Mutating a nanobody against a DUF4251 domain-containing protein

The target, a DUF4251 domain-containing protein from Flavobacteriaceae: MKTLLFLLPLLFISCGTAHDTSIAAHTNEVRQWANDKQFTIESQWATPQTGNRINLIGNANHLTFKNDTVSAYLPFFGERHSGNVFDGGAIEFEGVPKDLQTKYNQKKNAAIITFDISEKGEHYQVSVTLYGNKNSHISVNSSQRDFMGYDGRVSALSETEN

The starting nanobody, numbered sequentially like the target: QVQLQESGGGLVQAGGSLRLSCAASGTTDSILFSGWYRQAPGKEREFVATINLFGNTNYADSVKGRFTISRDNAKNTVYLQMNSLKPEDTAVYYCAVIVLDGRAEQYWGQGTQVTVSS

In silico complex, binder last:
């Protein structure tokens, strides 16, 4: 006499075949940085409105969201149309972004952040795209100069950075 | 690739109105910014208005309150409603978009002439 073994068929299907690897593909880290507005970008390429891409290796540059402020130093390689046309200046700003909005594009696995900011009488309209693979793009429009694009890498802020 | 076609330019008396259209075709789902620029003879091209993917708009001070940029996503068309036109608004008006699909690329229309007579 031995035991009835009518163990119920387990309908457990789809053993988590997907979810461990999907965390890496989801790139939660970049989405969290975008949502928290706590990250920095260093760009490797600048794309002026006309002409070829320019390699930025060896040229300090950044766009950084920290707390409630955004700051940037972005080399400029286009024409300046108004304002002080003899200012050789990079695109440079620091302050509280206006009209800050974030959207996630699932098809591209990317967070898209847009904002406006003014500095020294120049108004900037900025779009920042953070891809799940940590590639980044920055688009900058200004009424005073050519459009500029910047492509690089996003990384976390360190707590030891002040 | 994106192709842009402007229309709606022409001759108008001061105080009049025109509406410019910019129809986009091709891969338009990656447009970050759409905008209008203008260039008068002998002058540098200048920014007029822009609209981002969220519908936020910005205007040059010289057109604020008179011009309105808008977008019809179903038609992939951006509009510039120009009211209270002045002779200094006379220029070729260009539509431009910034597309991000892997890399940033900018596309320009061929321009449409706006002439405002006094």
């Amino acid at each position: 006499m031995k035991t009835l073994l009518f163990l119920l068929p387990l309908l457990f299907i789809s053993c988590g075949t997907a979810h461990d690897t999907s965390i890496a593909a989801h790139t939660n880290e970049v989405r969290q940085w975008a949502n928290d507005k706590q990250f920095t970008i260093e760009s490797q390429w600048a794309t002026p409105q006309t002409g070829n891409r320019i390699n930025l290796i060896g040229n300090a540059n950044h766009l950084t969201f920290k707390n409630d402020t955004v700051s940037a130093y972005l080399p400029f390689f286009g024409e300046r149309h108004s304002g002080n046309v003899f200012d050789g200046g990079a695109i440079e700003f620091e302050g509280v972004p206006k009209d800050l909005q974030t959207k996630y594009n699932q098809k591209k696995n990317a967070a898209i952040i847009t904002f406006d900011i003014s500095e020294k009488g120049e108004h900037y309209q900025v779009s920042v795209t953070l891809y799940g693979n940590k590639n980044s793009h920055i688009s900058v429009n200004s009424s005073q100069r050519d459009f500029m694009g910047y492509d690089g890498r996003v990384s976390a802020l360190s707590e030891t950075e002040n | 690739q994106v192709q842009l076609q402007e229309s709606g330019g022409g001759l108008v008396q001061a105080g009049g109105s025109l509406r410019l259209s910019c129809a986009a075709s091709g891969t338009t789902d990656s447009i970050l910014f759409s905008g209008w620029y203008r260039q008068a003879p002998g002058k540098e091209r200048e920014f007029v208005a822009t609209i981002n993917l969220f519908g936020n708009t910005n205007y040059a001070d010289s057109v604020k309150g008179r011009f309105t940029i808008s977008r019809d996503n179903a038609k992939n068309t951006v509009y510039l409603q120009m009211n209270s036109l002045k002779p200094e608004d006379t220029a070729v008006y260009y539509c431009a978009v910034i597309v991000l699909d892997g890399r940033a690329e900018q596309y320009w229309g061929q321009g449409t002439q706006v002439t405002v007579s006094s």

All structures and binding effects described here were computed, and none was measured.

Round 1. In terms of binding the target, E105Y presumably made the binder inferior to the running best, the starting design. The binder's E105, in CDR3, had no steady target contact, and the tyrosine variant could not be placed with confidence. The contacts offered no explanation, and the glutamate stayed.

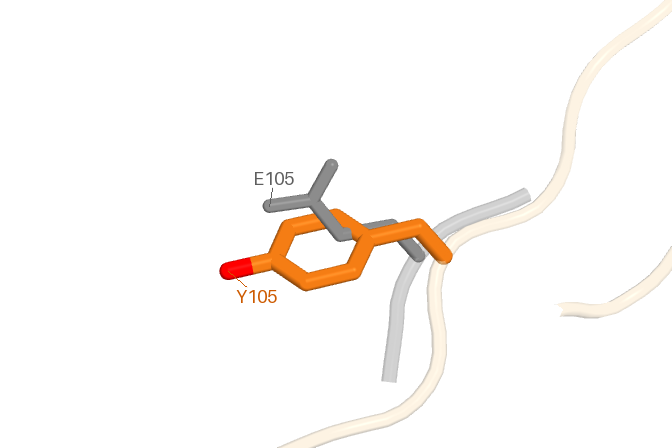
E105Y, with the old side chain gray and the new one orange; target residues, blue in these close-ups, are too distant to be drawn. The close-ups each come from a single predicted structure, whose polar contacts are dashed; some don't hold up in repeat predictions, and the text doesn't count them.

Round 2. By the model's reckoning, the I98V variant was a weaker binder than the running best. I98, in CDR3, had rested against the target's F147, whereas valine gave no reliable pose. Valine is one carbon shorter and may have fitted that aromatic ring less well, though without a pose this was only a guess. Isoleucine stayed.

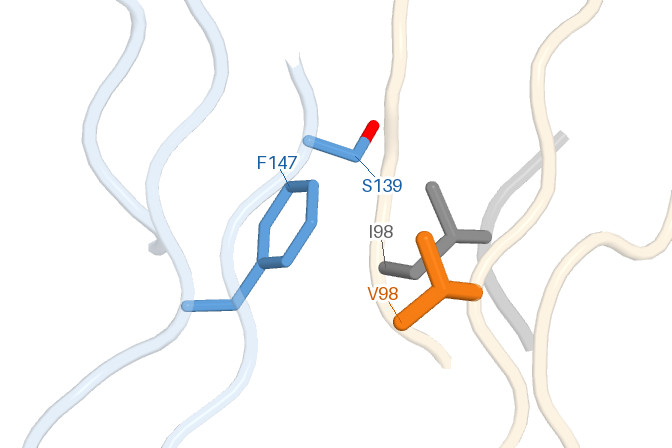
I98V with the target's S139 and F147.

Round 3. Of the running best and the F54V variant, the better predicted binder was the running best. The ring of F54, in CDR2, had lain across the target's strand residues Q101, T102, K103 and T114. Valine left the binding pose uncertain, perhaps because a small branched group cannot cover so broad a patch.

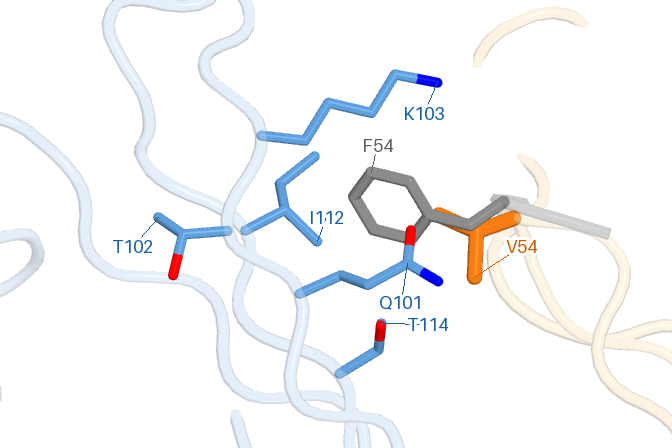
F54V with the target's Q101, T102, K103, I112 and T114.

Round 4. Introducing F54G brought a predicted decline in binding. Glycine removed the side chain from that same patch altogether, and again no convincing pose emerged. Together, the two mutations suggested that the patch needed a large, flat side chain, and F54 was retained.

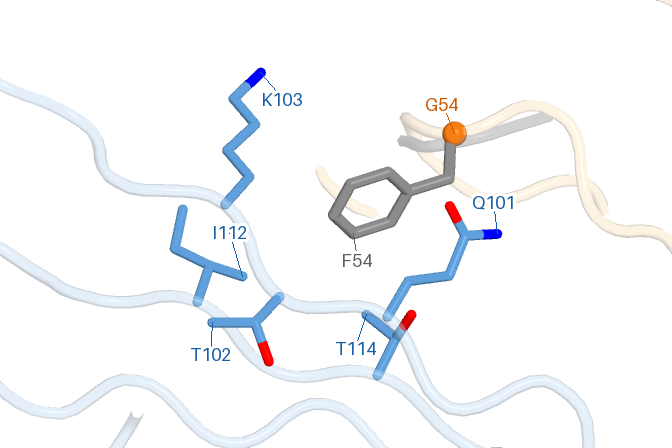
F54G, laid onto the earlier design's pose, with the target's Q101, T102, K103, I112 and T114.

Round 5. For binding the target, R103V presumably made the binder superior to the running best. The binder's R103, in CDR3, had sat near the target's R53, bringing like charges together. Valine made no steady contact itself, but the binder's neighboring A104 now met the target's F147. Relief of repulsion was the likely benefit: a mutation can help simply by taking something unfavorable away. R103V was carried forward.

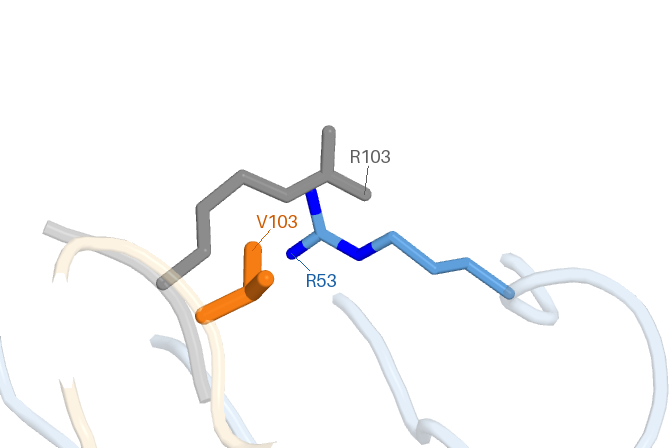
R103V with the target's R53.

Round 6. The model reckoned the L53F variant a far weaker binder than the running best. In that design, the CDR2 residue L53 had leaned on the target's K103. With phenylalanine, no dependable pose was found. The rigid, larger ring may have been too bulky here, even though a ring suited the very next position. Leucine stayed.

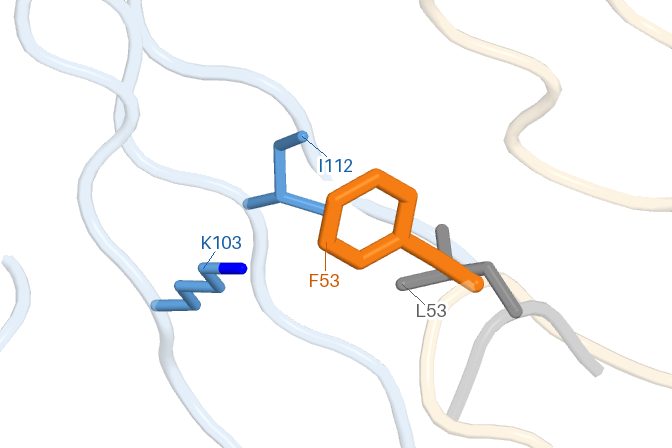
L53F with the target's K103 and I112.

Round 7. Between the running best and the N56S variant, neither was clearly the better predicted binder. Serine preserved the hydrogen bond from this CDR2 position to the target's Q101, so either small polar group apparently served. Nearby, the binder's L53 lost the target's K103 and its F54 lost the target's T102, at no evident net cost. N56 was kept.

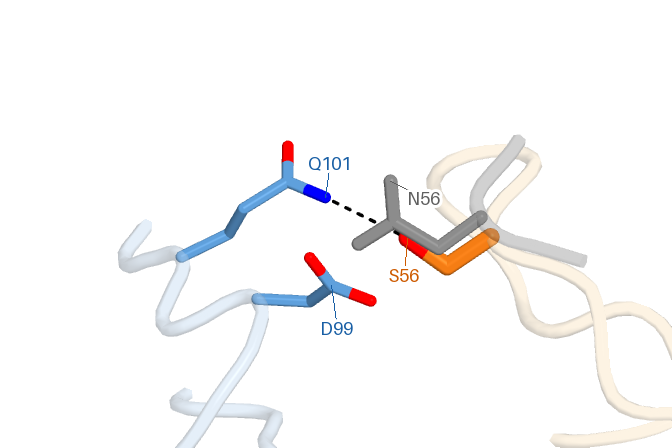
N56S with the target's D99 and Q101.

Round 8. Introducing E105Y, now alongside V103, gave a predicted improvement in binding. Neither glutamate nor tyrosine touched the target steadily, but the binder's V103 gained packing against the target's R53, hinting at an indirect effect on how CDR3 sat. The same mutation had been unfavorable in round 1, with R103 present, so its value depended on its surroundings. This time it was carried forward.

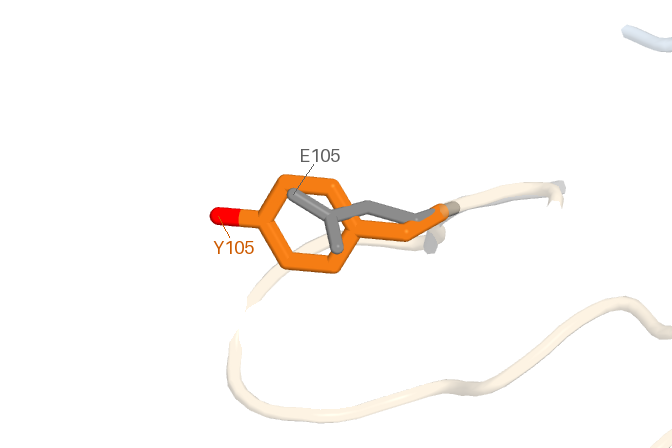
E105Y, with no target residue near enough to be drawn.

Round 9. In terms of target binding, F33I presumably left the binder on par with the running best. F33, in CDR1, had covered the target's strand residues Q125, V126 and S127, while isoleucine reached only Q125. A hydrophobic contact with Q125 may therefore have been the part that mattered. F33 stayed.

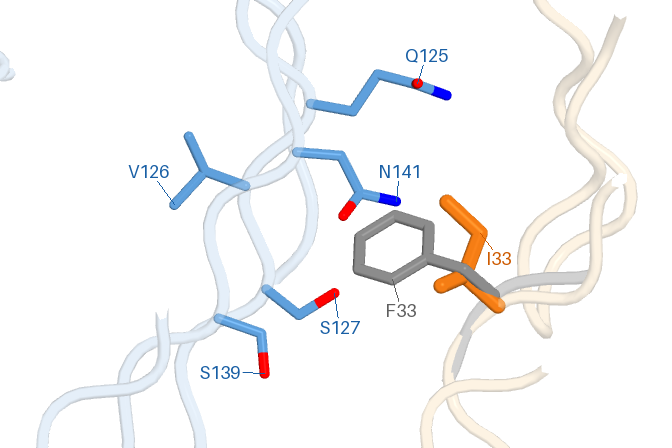
F33I with the target's Q125, V126, S127, S139 and N141.

Round 10. By the model's estimate, the I98T variant was a stronger binder than the running best. Threonine kept the contact with the target's F147, and the binder's Q106 also settled against that ring. Threonine is about the size of valine, which had fared worse in an earlier background, so shortening alone was a poor explanation. Its hydroxyl may have suited a site bordered by the target's polar S139 and N141, although no hydrogen bond appeared. I98T was adopted.

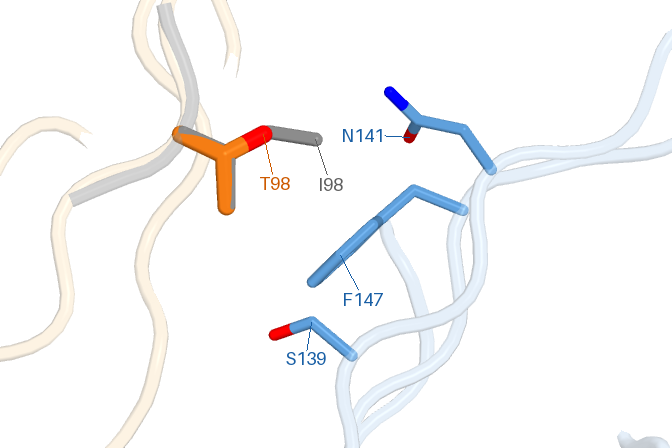
I98T with the target's S139, N141 and F147.

Round 11. Of the running best and the S30D variant, the model favored the variant as a binder. S30, in CDR1, had hydrogen-bonded to K108 in a helix of the target. Aspartate packed against that lysine and formed a salt bridge with it. Pairing opposite charges plausibly explained the gain, the converse of the repulsion seen in round 5. S30D was carried forward.

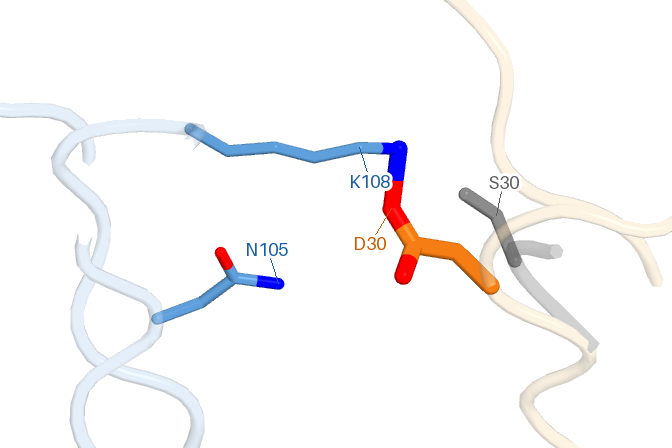
S30D with the target's N105 and K108.

Round 12. Introducing T57A produced no real shift in predicted binding. T57, in CDR2, had only grazed the target's Q125, and alanine had no steady contact, so there was probably little to lose. The binder's N58 gained a hydrogen bond to the target's D116, but this did not tip the balance, and T57 remained.

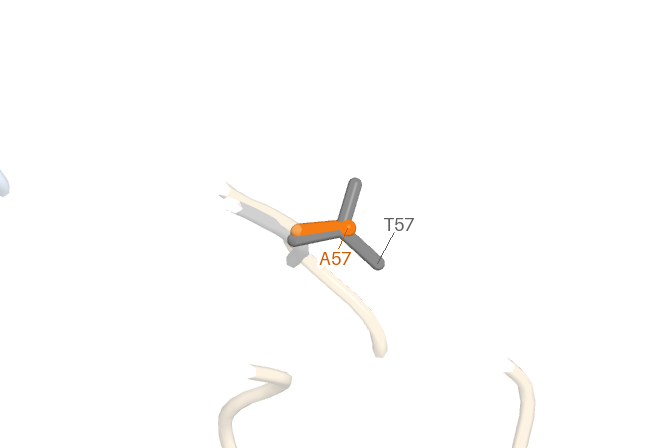
T57A, with no target residue close enough to be shown.

Round 13. As a binder of the target, the L32W variant was presumably far inferior to the running best. L32, in CDR1, had only brushed the target's S127, H137 and S139. Tryptophan pressed against the target's T114, Q125, V126 and S127, and the pose shifted. The binder's D30 lost its packing and salt bridge with the target's K108, which paired with the binder's D101 instead. The large ring seemed to win its contacts by displacing the binder, and it was rejected.

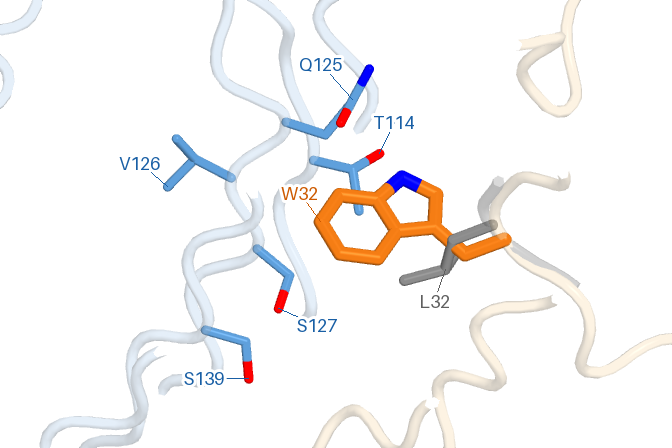
L32W, with the old binder laid onto the new pose, and the target's T114, Q125, V126, S127 and S139.

Round 14. By the model's reckoning, the L53I variant was about as good a binder as the running best. The binder's L53 by now only skimmed the target's I112, whereas isoleucine packed against I112 and T114. Elsewhere, packing was lost between the binder's D30 and the target's K108, and between the binder's N58 and the target's H123. Gains and losses may have cancelled. The site tolerated an isomer of leucine much better than it had a ring, and L53 stayed.

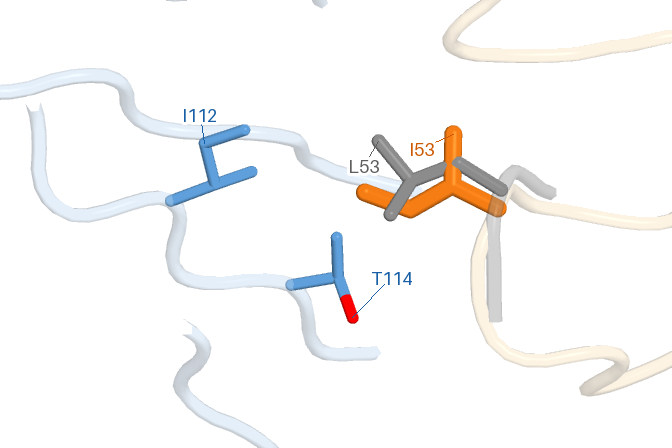
L53I with the target's I112 and T114.

Round 15. Of the running best and the T98Y variant, the running best was predicted to bind better. Tyrosine traded threonine's contact with the target's F147 for a hydrogen bond to the target's H137 and packing on its S139. Meanwhile, the binder's F33 came away from the target's Q125, V126 and S127. The long side chain probably disturbed more than its hydrogen bond repaid, so T98 was kept.

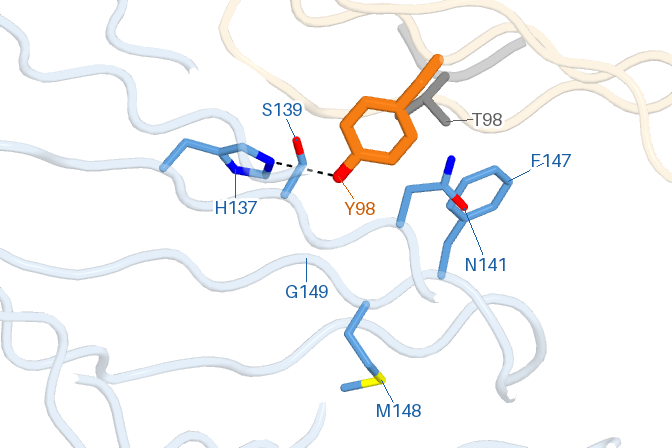
T98Y with the target's H137, S139, N141, F147, M148 and G149.

Round 16. Introducing L32N caused a steep decline in predicted binding. Asparagine hydrogen-bonded to the target's S127, but the binder's D30 again lost the target's K108, with the binder's D29 taking over the salt bridge. The binder's E44 also came near the target's like-charged E79. Since a bulky and a polar replacement had both fared badly, leucine may have helped position CDR1 despite its slight contacts. It was retained.

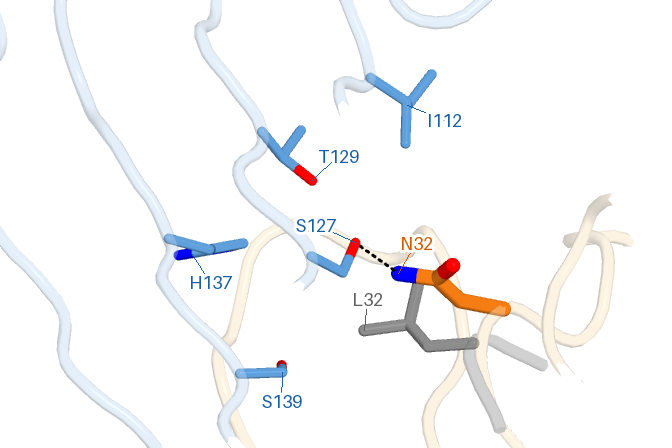
L32N with the target's I112, S127, T129, H137 and S139.

Round 17. In terms of binding, T50G presumably made the design superior to the running best. T50, in CDR2, had hydrogen-bonded to the target's Q125, which glycine hardly reached. However, the binder's L53, N56 and Y105 gained packing on the target's I112, D99 and T47, respectively. Packing was lost from the binder's D30 to the target's K108, and from its F33 to the target's V126 and S127. Removing the side chain may have let the loops settle better overall. T50G was carried forward.

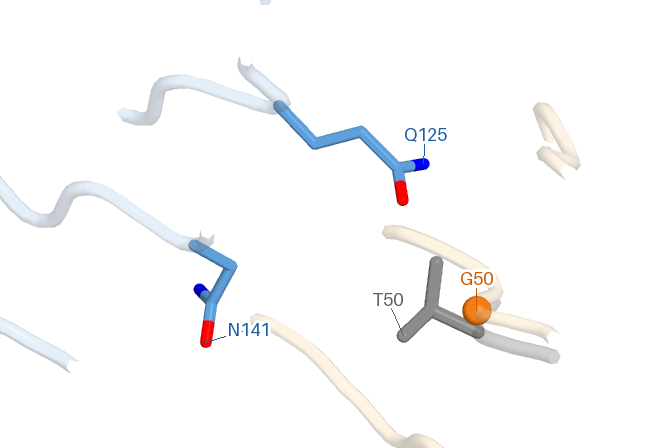
T50G with the target's Q125 and N141.

Round 18. The model judged the G102F variant about as good a binder as the running best. G102, in CDR3, had lain just within reach of the target's D151, and phenylalanine only grazed D151 and Y131. The binder's D30 gained polar contacts with the target's K103 and N105, while the binder's L100 and V103 lost the target's H137 and T47. The ring apparently found little to bury itself against, and glycine stayed.

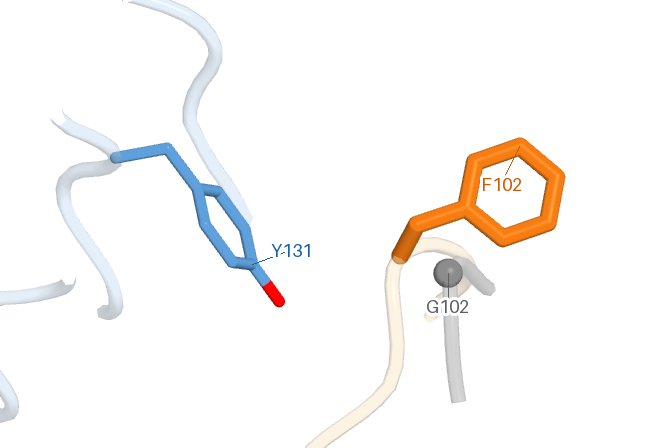
G102F with the target's Y131.

The best design overall was that of round 17, combining S30D, T50G, I98T, R103V and E105Y. It had a confidently modelled interface and was predicted to bind far better than the start.

Its sequence: QVQLQESGGGLVQAGGSLRLSCAASGTTDDILFSGWYRQAPGKEREFVAGINLFGNTNYADSVKGRFTISRDNAKNTVYLQMNSLKPEDTAVYYCAVTVLDGVAYQYWGQGTQVTVSS

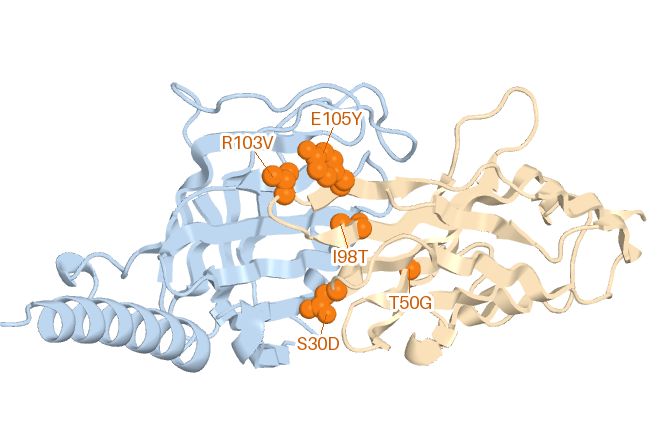
The final complex, with the target pale blue, the binder pale orange and the side chains that differ from the start as orange spheres.

Against this target, the predictions favored a binder that covered the strands and met the nearby charges. In CDR2, they favored an aromatic ring at 54 over the target's Q101, T102, K103 and T114, a medium aliphatic residue at 53 beside its I112, a small polar residue at 56 for its Q101, and glycine at 50. In CDR1, they favored leucine at 32, a hydrophobic residue at 33 on the target's Q125, and negative charge near its K108. Aspartate at 30 helped, although the binder's D29 made that salt bridge in the final model.

In CDR3, they favored threonine at 98 against the target's F147, uncharged valine at 103 beside its R53 and, with that valine present, tyrosine at 105. The binder's F47, N58, L100, A104, Q106 and W108 also contacted the target but were never varied. The predictions disfavored arginine facing the target's R53, shrinking binder position 54, tryptophan or asparagine at 32, phenylalanine at 53, and valine or tyrosine at 98.